Biochemist: What are we starting from?

The target, a winged helix-turn-helix transcriptional regulator from Actinomycetes: MTSVDAASVGGGTVAAADGPGVDPVSDQLAQARARALSSPLRLRILRFCLHEGRTNREIAAEFALNPGTSLHHVRTLLDTGFLIAGEGRRGRRGAREIPYRATGRSWDTPVPDVGPILLRAFVDEVEGVPPADLAIARLGLKLNPASEQELHRRLDALLTEFKDRGPDADGRPVGVMVAIHPERRRPTQS

The starting nanobody: QVQLVETGGGLVQAGGSLRLSCAASGSTSSITLTGWFRQAPGKEREFVATINSAGDTAYYADSVKGRFTISRDNGKNMVYLQMHSLKPEDTAIYYCAATRLPSAGAEGFYPYWGQGTQVTVSS

Here is the predicted structure of the unmutated complex.
Amino acid sequence: MTSVDAASVGGGTVAAADGPGVDPVSDQLAQARARALSSPLRLRILRFCLHEGRTNREIAAEFALNPGTSLHHVRTLLDTGFLIAGEGRRGRRGAREIPYRATGRSWDTPVPDVGPILLRAFVDEVEGVPPADLAIARLGLKLNPASEQELHRRLDALLTEFKDRGPDADGRPVGVMVAIHPERRRPTQS
Amino acid sequence: QVQLVETGGGLVQAGGSLRLSCAASGSTSSITLTGWFRQAPGKEREFVATINSAGDTAYYADSVKGRFTISRDNGKNMVYLQMHSLKPEDTAIYYCAATRLPSAGAEGFYPYWGQGTQVTVSS
């Protein structure tokens, strides 16, 4: 699709308006944001740009992309507000390059069916990590609803505590992935 | 650390409207998503809608698109679900839920829940 489309999307979308109608411009942006984050690669680009600015060349090199493909992803993330351009700087051989930083907006943007996307991004991120550096645990539990809610609350509290500390000045990037899922239920037995 | 209280449930005729409210208290500044789920008798709990902390991005289940609007008032730590064109199949207990974790799925990980408010739509 080549242009912004004001076409109606059925009912309710981005809020703040108290009226009965849907704001087509806000709905289009919400959909574009969801689509921008429905890419394991773009999630990894955002993570790469989280703690410091990265130029398109650095992004292309990190993900083994040609510069044009990389720039397309960067522009998608810029247009939806997930990246922001910083001050230009001198790059390789003195060329002027623009660093891009993650804005943090991806953290609270809802994405439909995000589970498979996050799982793929995780798998791609840990590819090549030496086994000794990958702390993985697997648990099988049997929980009633109250215990399950307690588990969710305690995980939220723990992860939020570290998120709210912000980056240590002498820190190194660390990825954390947590997945909780019901065990597969078999179809009906006769 | 986050407490949620729903209000606004009640009995309404099919085709009518109702507005649910969710008041959040506690460590609310870190909330990333606040949403609504519902559970009808004998059915699994299902996602209805969610909205981000800025109030500028929302996502809806297909079954409610065009009829329900989620919104928020950041000054009051309130999230609303405006329901129009209500149908008997919308009858359920409606729950407000919230998460503070980044990159949460719209339909996924919500560790904080209210007690629920009953919505009954008569035919």

Structural biologist: Every structure and binding effect here is computed, not measured. Numbering runs sequentially along each chain rather than by an antibody scheme. The nanobody's CDR1 and CDR2 sit against the target's Asp108 and Pro110, with CDR2 also pairing with Arg33 and Arg105. CDR3 reaches from the target's Trp107 to the helix carrying Asp156 and Lys163.

Biochemist: Take R100G+S103W+F109Y, in CDR3. Arg100 forms a salt bridge with the target's Asp156, Ser103 bonds backbone to backbone with its Trp107, and Phe109 touches its His152. Is this candidate a poorer binder?

Structural biologist: No, it is predicted to be better, and becomes the incumbent. Gly100 gives up the salt bridge but still bonds through its backbone, and Tyr109 stays on His152. Trp103 nestles among the target's Leu37, Leu43, Trp107, Val114 and Leu118. Burying that ring plausibly helps, though no replacement is isolated.

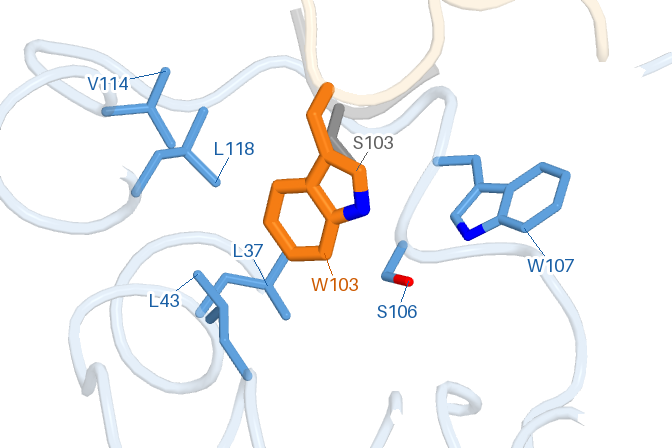
S103W beside the target's Leu37, Leu43, Trp107 and Leu118, with the old side chain gray, the new one orange and target residues blue. In every panel, a dashed line is a polar contact in that particular model; a bond that most other predictions lack is treated as absent in the text.

Biochemist: In CDR2, Thr57 hydrogen-bonds to the target's Arg33 and rests on Pro110. Claim: T57V binds better than the incumbent. Agree?

Structural biologist: Disagree; it's predicted about equal, so threonine stays. The similarly sized valine touches both residues, suggesting the hydroxyl is dispensable.

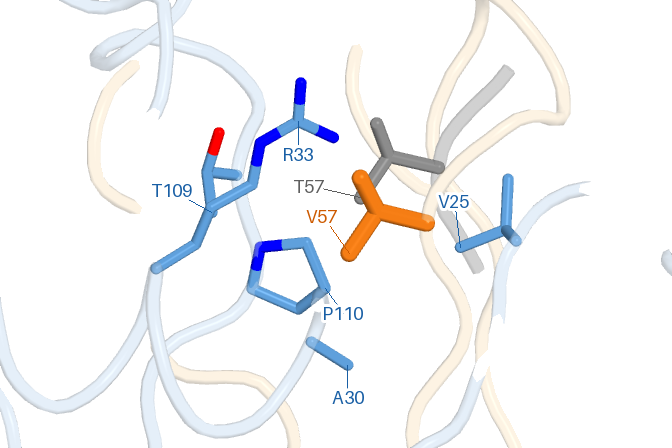
T57V with the target's Arg33 and Pro110.

Biochemist: Tyr59 lies on the target's Pro110 and Pro112, Gly100's backbone bonds to Asp156, Thr160 and Lys163, and Ala106 meets Pro110 and Val111. How's binding affected by Y59K+G100A+A106T?

Structural biologist: It isn't, really, in the prediction, and the incumbent stands. Lys59 only grazes Pro112, Thr106 drifts free, and Ala100 keeps the Asp156 bond. New contacts with the target's Trp107 may compensate.

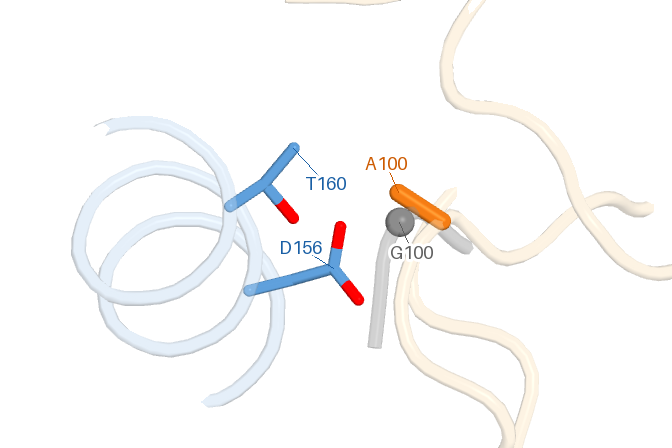
G100A with the target's Asp156 and Thr160.

Biochemist: G100R+L101Q+P102F changes that glycine along with Leu101, against the target's Asp156 and Leu159, and Pro102, against Trp107 and Lys163. A poorer binder?

Structural biologist: Yes, predicted poorer, and rejected. No reliable pose emerges. Three bulky neighbors may fit badly together, but that is conjecture.

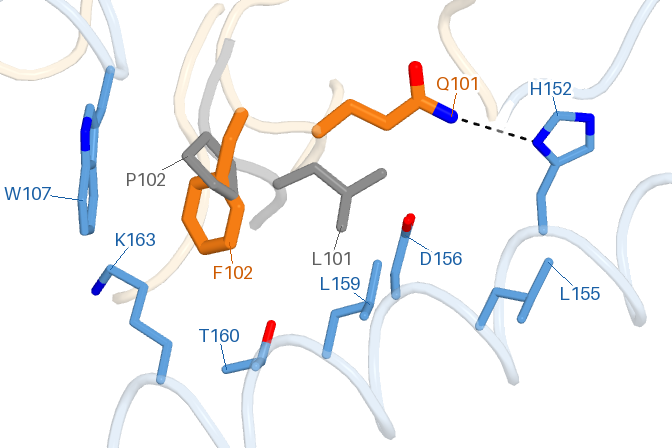
L101Q+P102F near the target's Trp107, Leu159 and Lys163.

Biochemist: Asn52 touches the target's Asp108, Gly105 skims Val111 and Val114, and Tyr112 leans on Arg153. Claim: N52L+G105Q+Y112K binds better.

Structural biologist: Disagree; it's predicted far worse, so we drop it. The placement is uncertain, though leucine may suit an aspartate poorly, and lysine could repel the arginine.

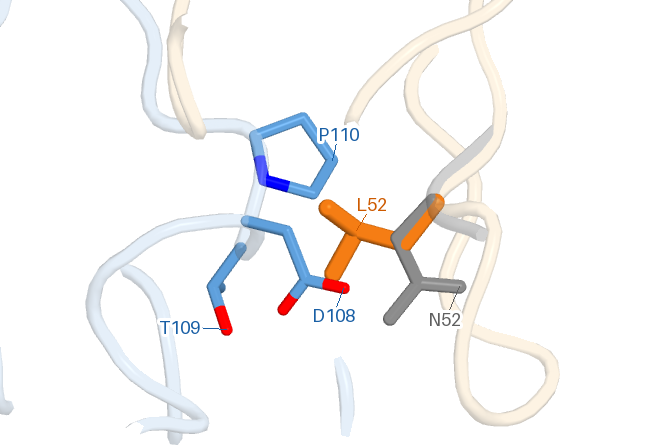
N52L, laid onto the earlier design's pose, near the target's Asp108 and Pro110.

Biochemist: In CDR1, Ser30 bonds to the target's Lys163 and Asp164, and Leu33 covers Pro110. How's binding affected by S30L+L33N+G100Y, which also replaces the glycine against the helix?

Structural biologist: Very negatively, by prediction, and the incumbent holds. There is no trustworthy pose, but losing a hydroxyl beside aspartate and a greasy group beside proline could both hurt.

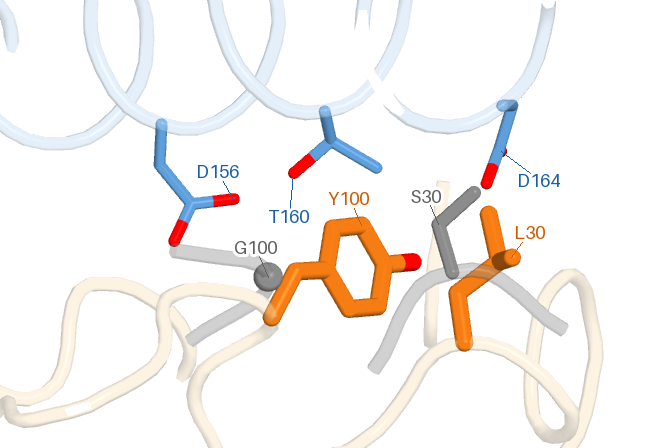
G100Y+S30L near the target's Asp156, Thr160 and Asp164.

Biochemist: S30N+T32E+G100Y alters the same serine and glycine, plus Thr32, which touches the target's Asp108. Is it poorer?

Structural biologist: Yes, far poorer as modelled, and discarded without a dependable pose. Glutamate could repel Asp108. Tyr100, shared with the previous candidate, might crowd the helix, but never appears alone.

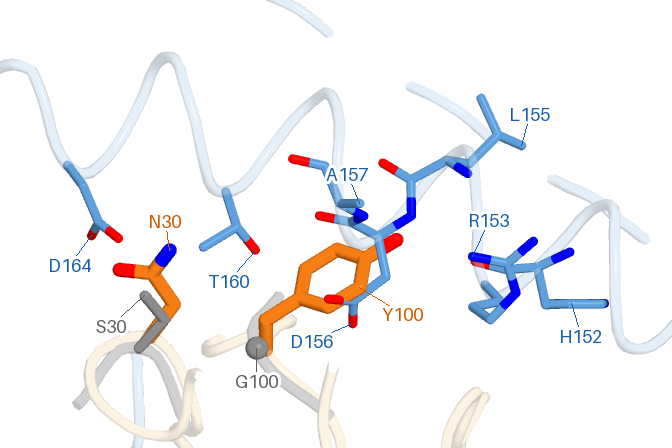
G100Y+S30N, laid onto the earlier design's pose, near the target's Asp156, Thr160 and Asp164.

Biochemist: Leu101 still lies on the target's Asp156 and Leu159, and Pro102 on Trp107 and Lys163. Claim: L101K+P102Y binds better.

Structural biologist: Agree, it's predicted better and takes over. Lys101 forms a salt bridge with the target's Asp164, while Tyr102 hydrogen-bonds to it and lies along Trp107, Thr160 and Lys163. CDR2 also gains bonds to Asp108. Satisfying these acidic groups probably outweighs the bonds lost elsewhere.

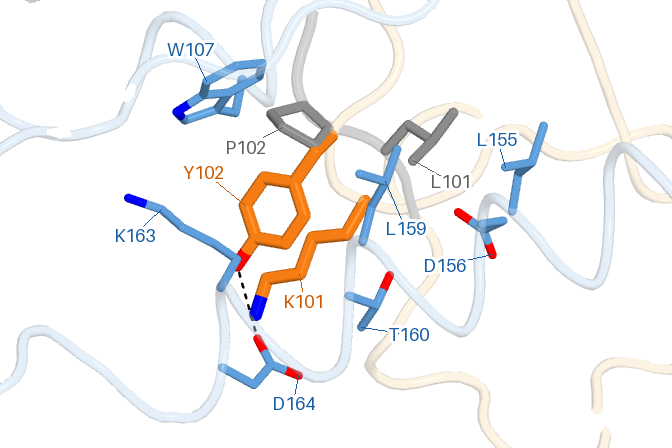
L101K+P102Y with the target's Trp107, Lys163 and Asp164.

Biochemist: Thr32 now brushes the target's Trp107 and Asp108, Asn52 bonds to Asp108's backbone, and Ala106 lies along Pro110, Val111 and Pro112. How's binding affected by T32Y+N52K+A106Y?

Structural biologist: Negatively, the prediction says, so none is kept. Tyr32 and Lys52 both engage Asp108, and Tyr106 adds a backbone bond to Pro112. But the nanobody's Ser53 and Ala54 lose their bonds to Asp108, so the newcomers may displace a better arrangement.

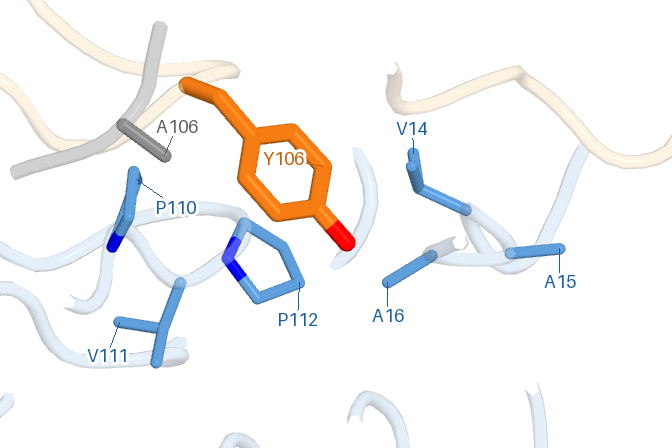
A106Y with the target's Pro110, Val111 and Pro112.

Biochemist: Thr99, in CDR3, has no consistent target contact now. Is T99R a poorer binder?

Structural biologist: Yes, predicted poorer; threonine remains. Arginine finds no partner either, and the nanobody's Gly105 and Ala106 lose contacts with the target's Val111. The effect seems indirect, perhaps through loop shape.

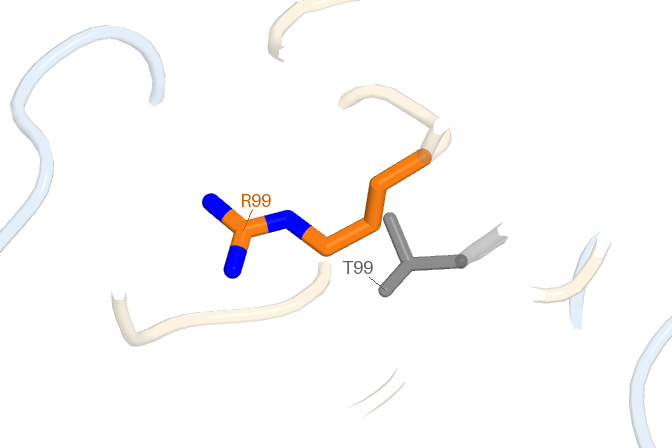
T99R, with no target residue near enough to draw.

Biochemist: Thr57 currently touches the target's Ala30 and Pro110. Claim: T57M binds better.

Structural biologist: Agree, it's computed to bind better and is the new incumbent. Methionine spans Ala30, Arg33, Thr109 and Pro110, probably filling space that threonine and valine cannot. The nanobody's Asp56 and Ala58 also gain backbone bonds to Ala17 and Ala15, in the target's N-terminal stretch.

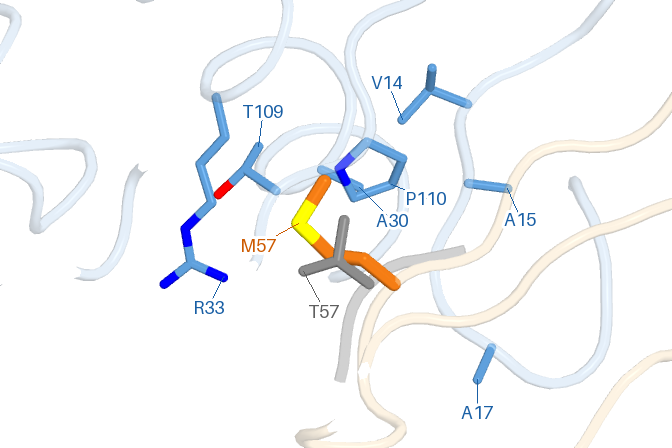
T57M among the target's Ala30, Arg33, Thr109 and Pro110.

Biochemist: Ala54 and Gly105 make backbone bonds to the target's Asp108 and Val111, respectively. Tyr59 now bonds to Gly12 and lies on Thr13, Val14 and Pro112. How's binding affected by A54Y+Y59D+G105V?

Structural biologist: Very negatively, in the model, and we leave it. Without a credible pose, I can only suspect that aspartate cannot replace the ring, or that added bulk disrupts the backbone bonds.

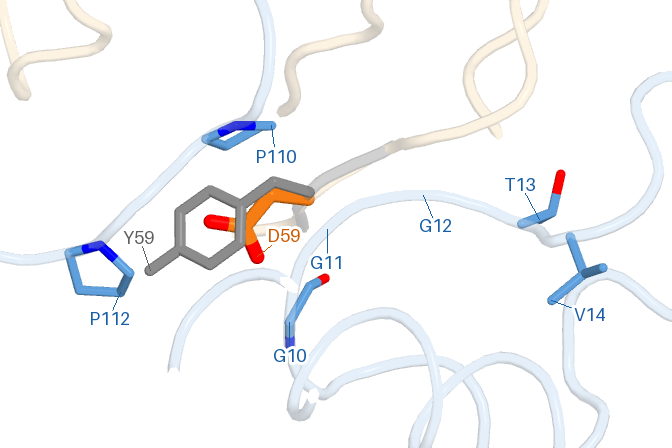
Y59D near the target's Gly12, Val14 and Pro112.

Biochemist: M57W+Y59H+W103M replaces the methionine by the target's Arg33, the tyrosine by its Val14, and Trp103, which has moved onto its Leu155, Asp156, Leu159 and Val178. Poorer?

Structural biologist: Yes, predicted far poorer, and not adopted. No convincing pose appears. Three well-packed side chains change shape together, so I cannot single one out.

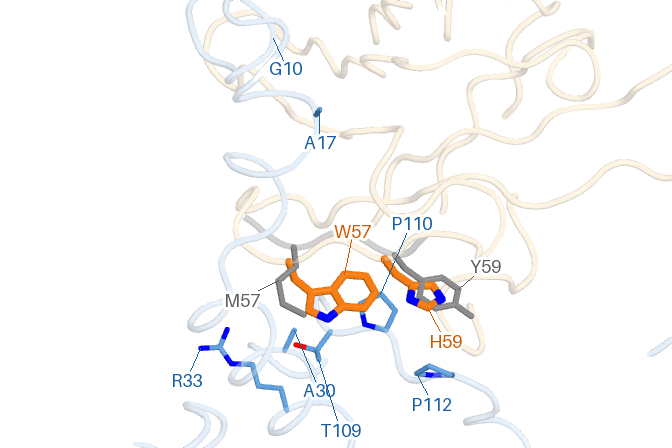
M57W+Y59H near the target's Arg33, Pro110 and Pro112.

Biochemist: Asp56 pairs with the target's Arg33, Tyr102 hydrogen-bonds to Asp164, and Tyr112 to Asp156. Claim: D56N+Y102R+Y112F binds better.

Structural biologist: Disagree; expect far worse binding, so the incumbent stays. The pose is unresolved, but removing a charge and two bonding hydroxyls could be costly.

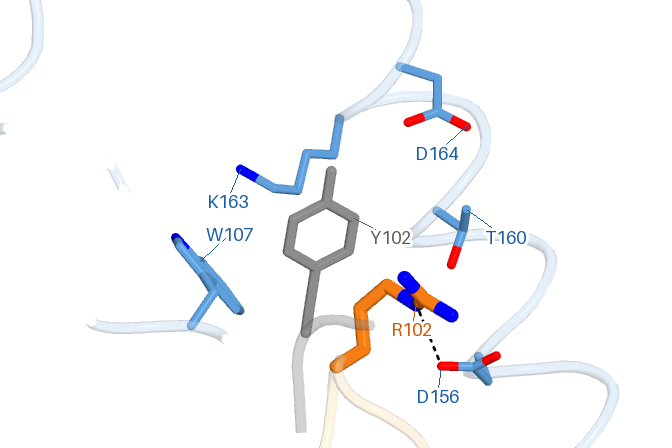
Y102R near the target's Trp107, Lys163 and Asp164.

Biochemist: How's binding affected by L33I+Y102F+Y112D, which changes those two tyrosines and the leucine on the target's Pro110?

Structural biologist: Very negatively, by prediction; it is set aside. Ile33 keeps Pro110, Phe102 moves to Asp156, Leu159 and Val178, and Asp112 merely skims Gln149. Perhaps Asp156 repels the new aspartate. CDR2 also loses backbone bonds to the target's Asp108 and Ala17.

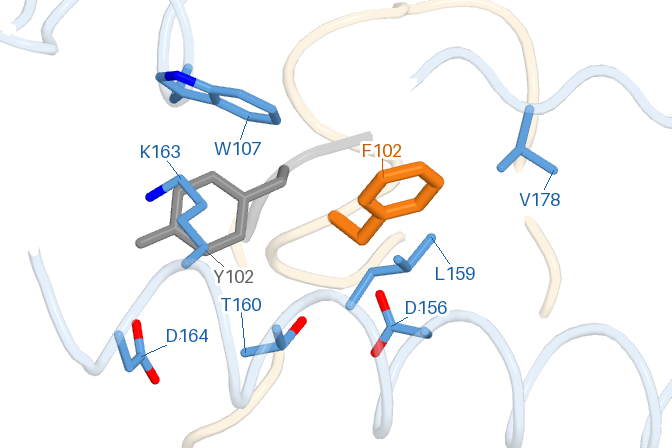
Y102F near the target's Asp156, Leu159 and Val178.

Biochemist: Thr28 has no regular target contact, Tyr102 lies along the target's Trp107, Thr160 and Lys163 while bonding to Asp164, and Ala104 grazes Val114 and Leu118. Is T28I+Y102I+A104H poorer?

Structural biologist: No, it's predicted better and becomes the incumbent. Ile28 stays clear of the target, Ile102 settles on Asp156 and Leu159, and His104 meets Trp107 and Leu118. That packing may be the gain, though the credit can't be divided. Tyr102's hydroxyl appears dispensable.

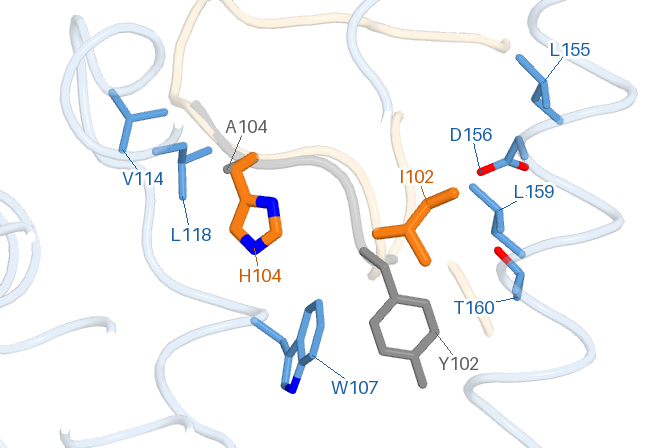
Y102I+A104H with the target's Trp107, Leu118, Asp156 and Leu159.

Biochemist: Ala54 still bonds to the target's Asp108, and Tyr59 covers Gly12 through Val14 and Pro112. Claim: A54S+Y59H binds better.

Structural biologist: Disagree; it's predicted far worse, and neither is retained. Ser54 scarcely reaches Asp108, His59 keeps only Pro112, and the backbone bonds to the target's Ala15 and Ala17 vanish. Tyrosine may anchor that stretch. The candidate with Lys59 broke even, but before those contacts formed.

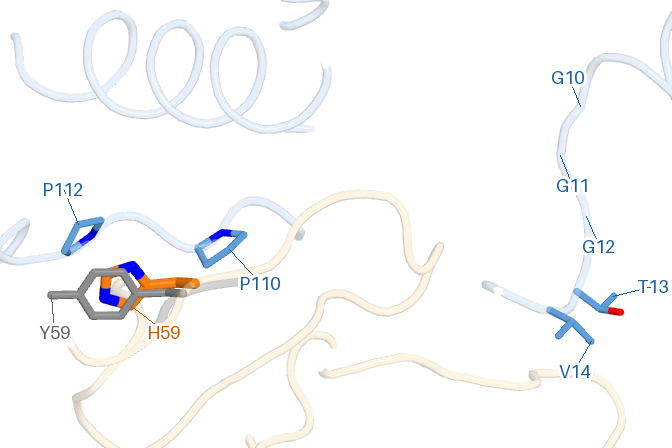
Y59H near the target's Gly12, Val14 and Pro112.

Biochemist: Ala58 bonds to the target's Ala15 backbone, Lys101 pairs with Asp164, and Trp103 bonds to Asp156. How's binding affected by A58Y+K101I+W103Y?

Structural biologist: Negatively, as predicted, leaving the incumbent in place. The nanobody docks differently: Tyr58 bonds to Ser26, Ile101 lies among Trp107, Asp156, Leu159 and Lys163, and Tyr103 bonds to Val111's backbone. These apparently don't repay the lost salt bridge and backbone pairing.

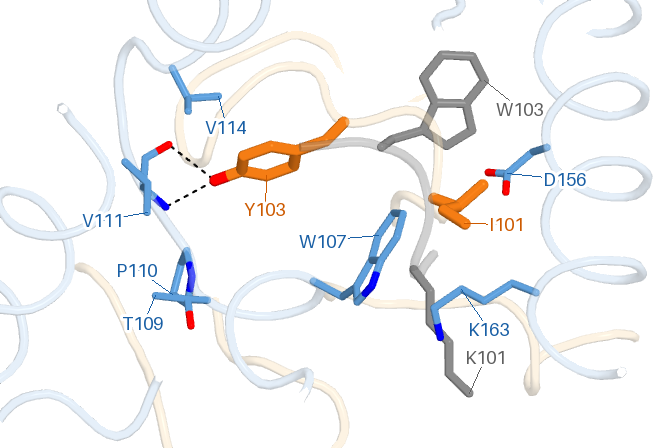
K101I+W103Y near the target's Trp107, Val111 and Asp156.

Biochemist: Which design is best overall?

Structural biologist: The one carrying T28I+T57M+R100G+L101K+P102I+S103W+A104H+F109Y. It is predicted to bind far better than the start, with moderate confidence in its interface.

Its sequence: QVQLVETGGGLVQAGGSLRLSCAASGSISSITLTGWFRQAPGKEREFVATINSAGDMAYYADSVKGRFTISRDNGKNMVYLQMHSLKPEDTAIYYCAATGKIWHGAEGYYPYWGQGTQVTVSS

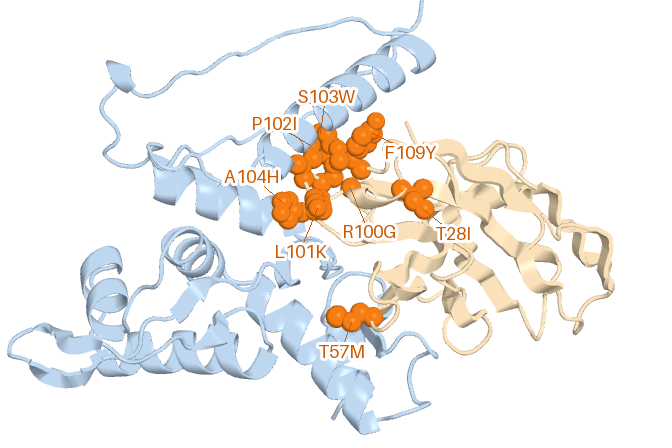
The final complex, with the target pale blue, the nanobody pale orange and side chains that differ from the start as orange spheres.

Biochemist: So what does this target want?

Structural biologist: In CDR2, the predictions favor a long, flexible, nonpolar side chain at 57, reaching the target's Ala30, Arg33 and Pro110. Methionine there is the only gain traced to a single replacement. They also favor keeping Asn52, Ser53 and Ala54 as hydrogen-bond partners for the target's Asp108, Asp56 opposite its Arg33, and Tyr59 on its N-terminal strand, which the nanobody's Ala58 and framework Tyr60 hold by backbone bonds.

In CDR3, they favor a small residue at 100, a positive charge at 101 for the target's Asp164, and a hydrophobic side chain at 102 against its Leu159. Rings at 103 and 104 meet the target's Asp156 and its Trp107 and Leu118, respectively, while tyrosines at 109 and 112 bond to its His152 and Asp156. Most of these preferences are inferred from grouped replacements.

They disfavor arginine at 99 and, less certainly, tyrosine at 100, bulk at 105, crowding around the target's Asp108, acidic groups facing its aspartates, and removing Tyr59 once the strand is engaged.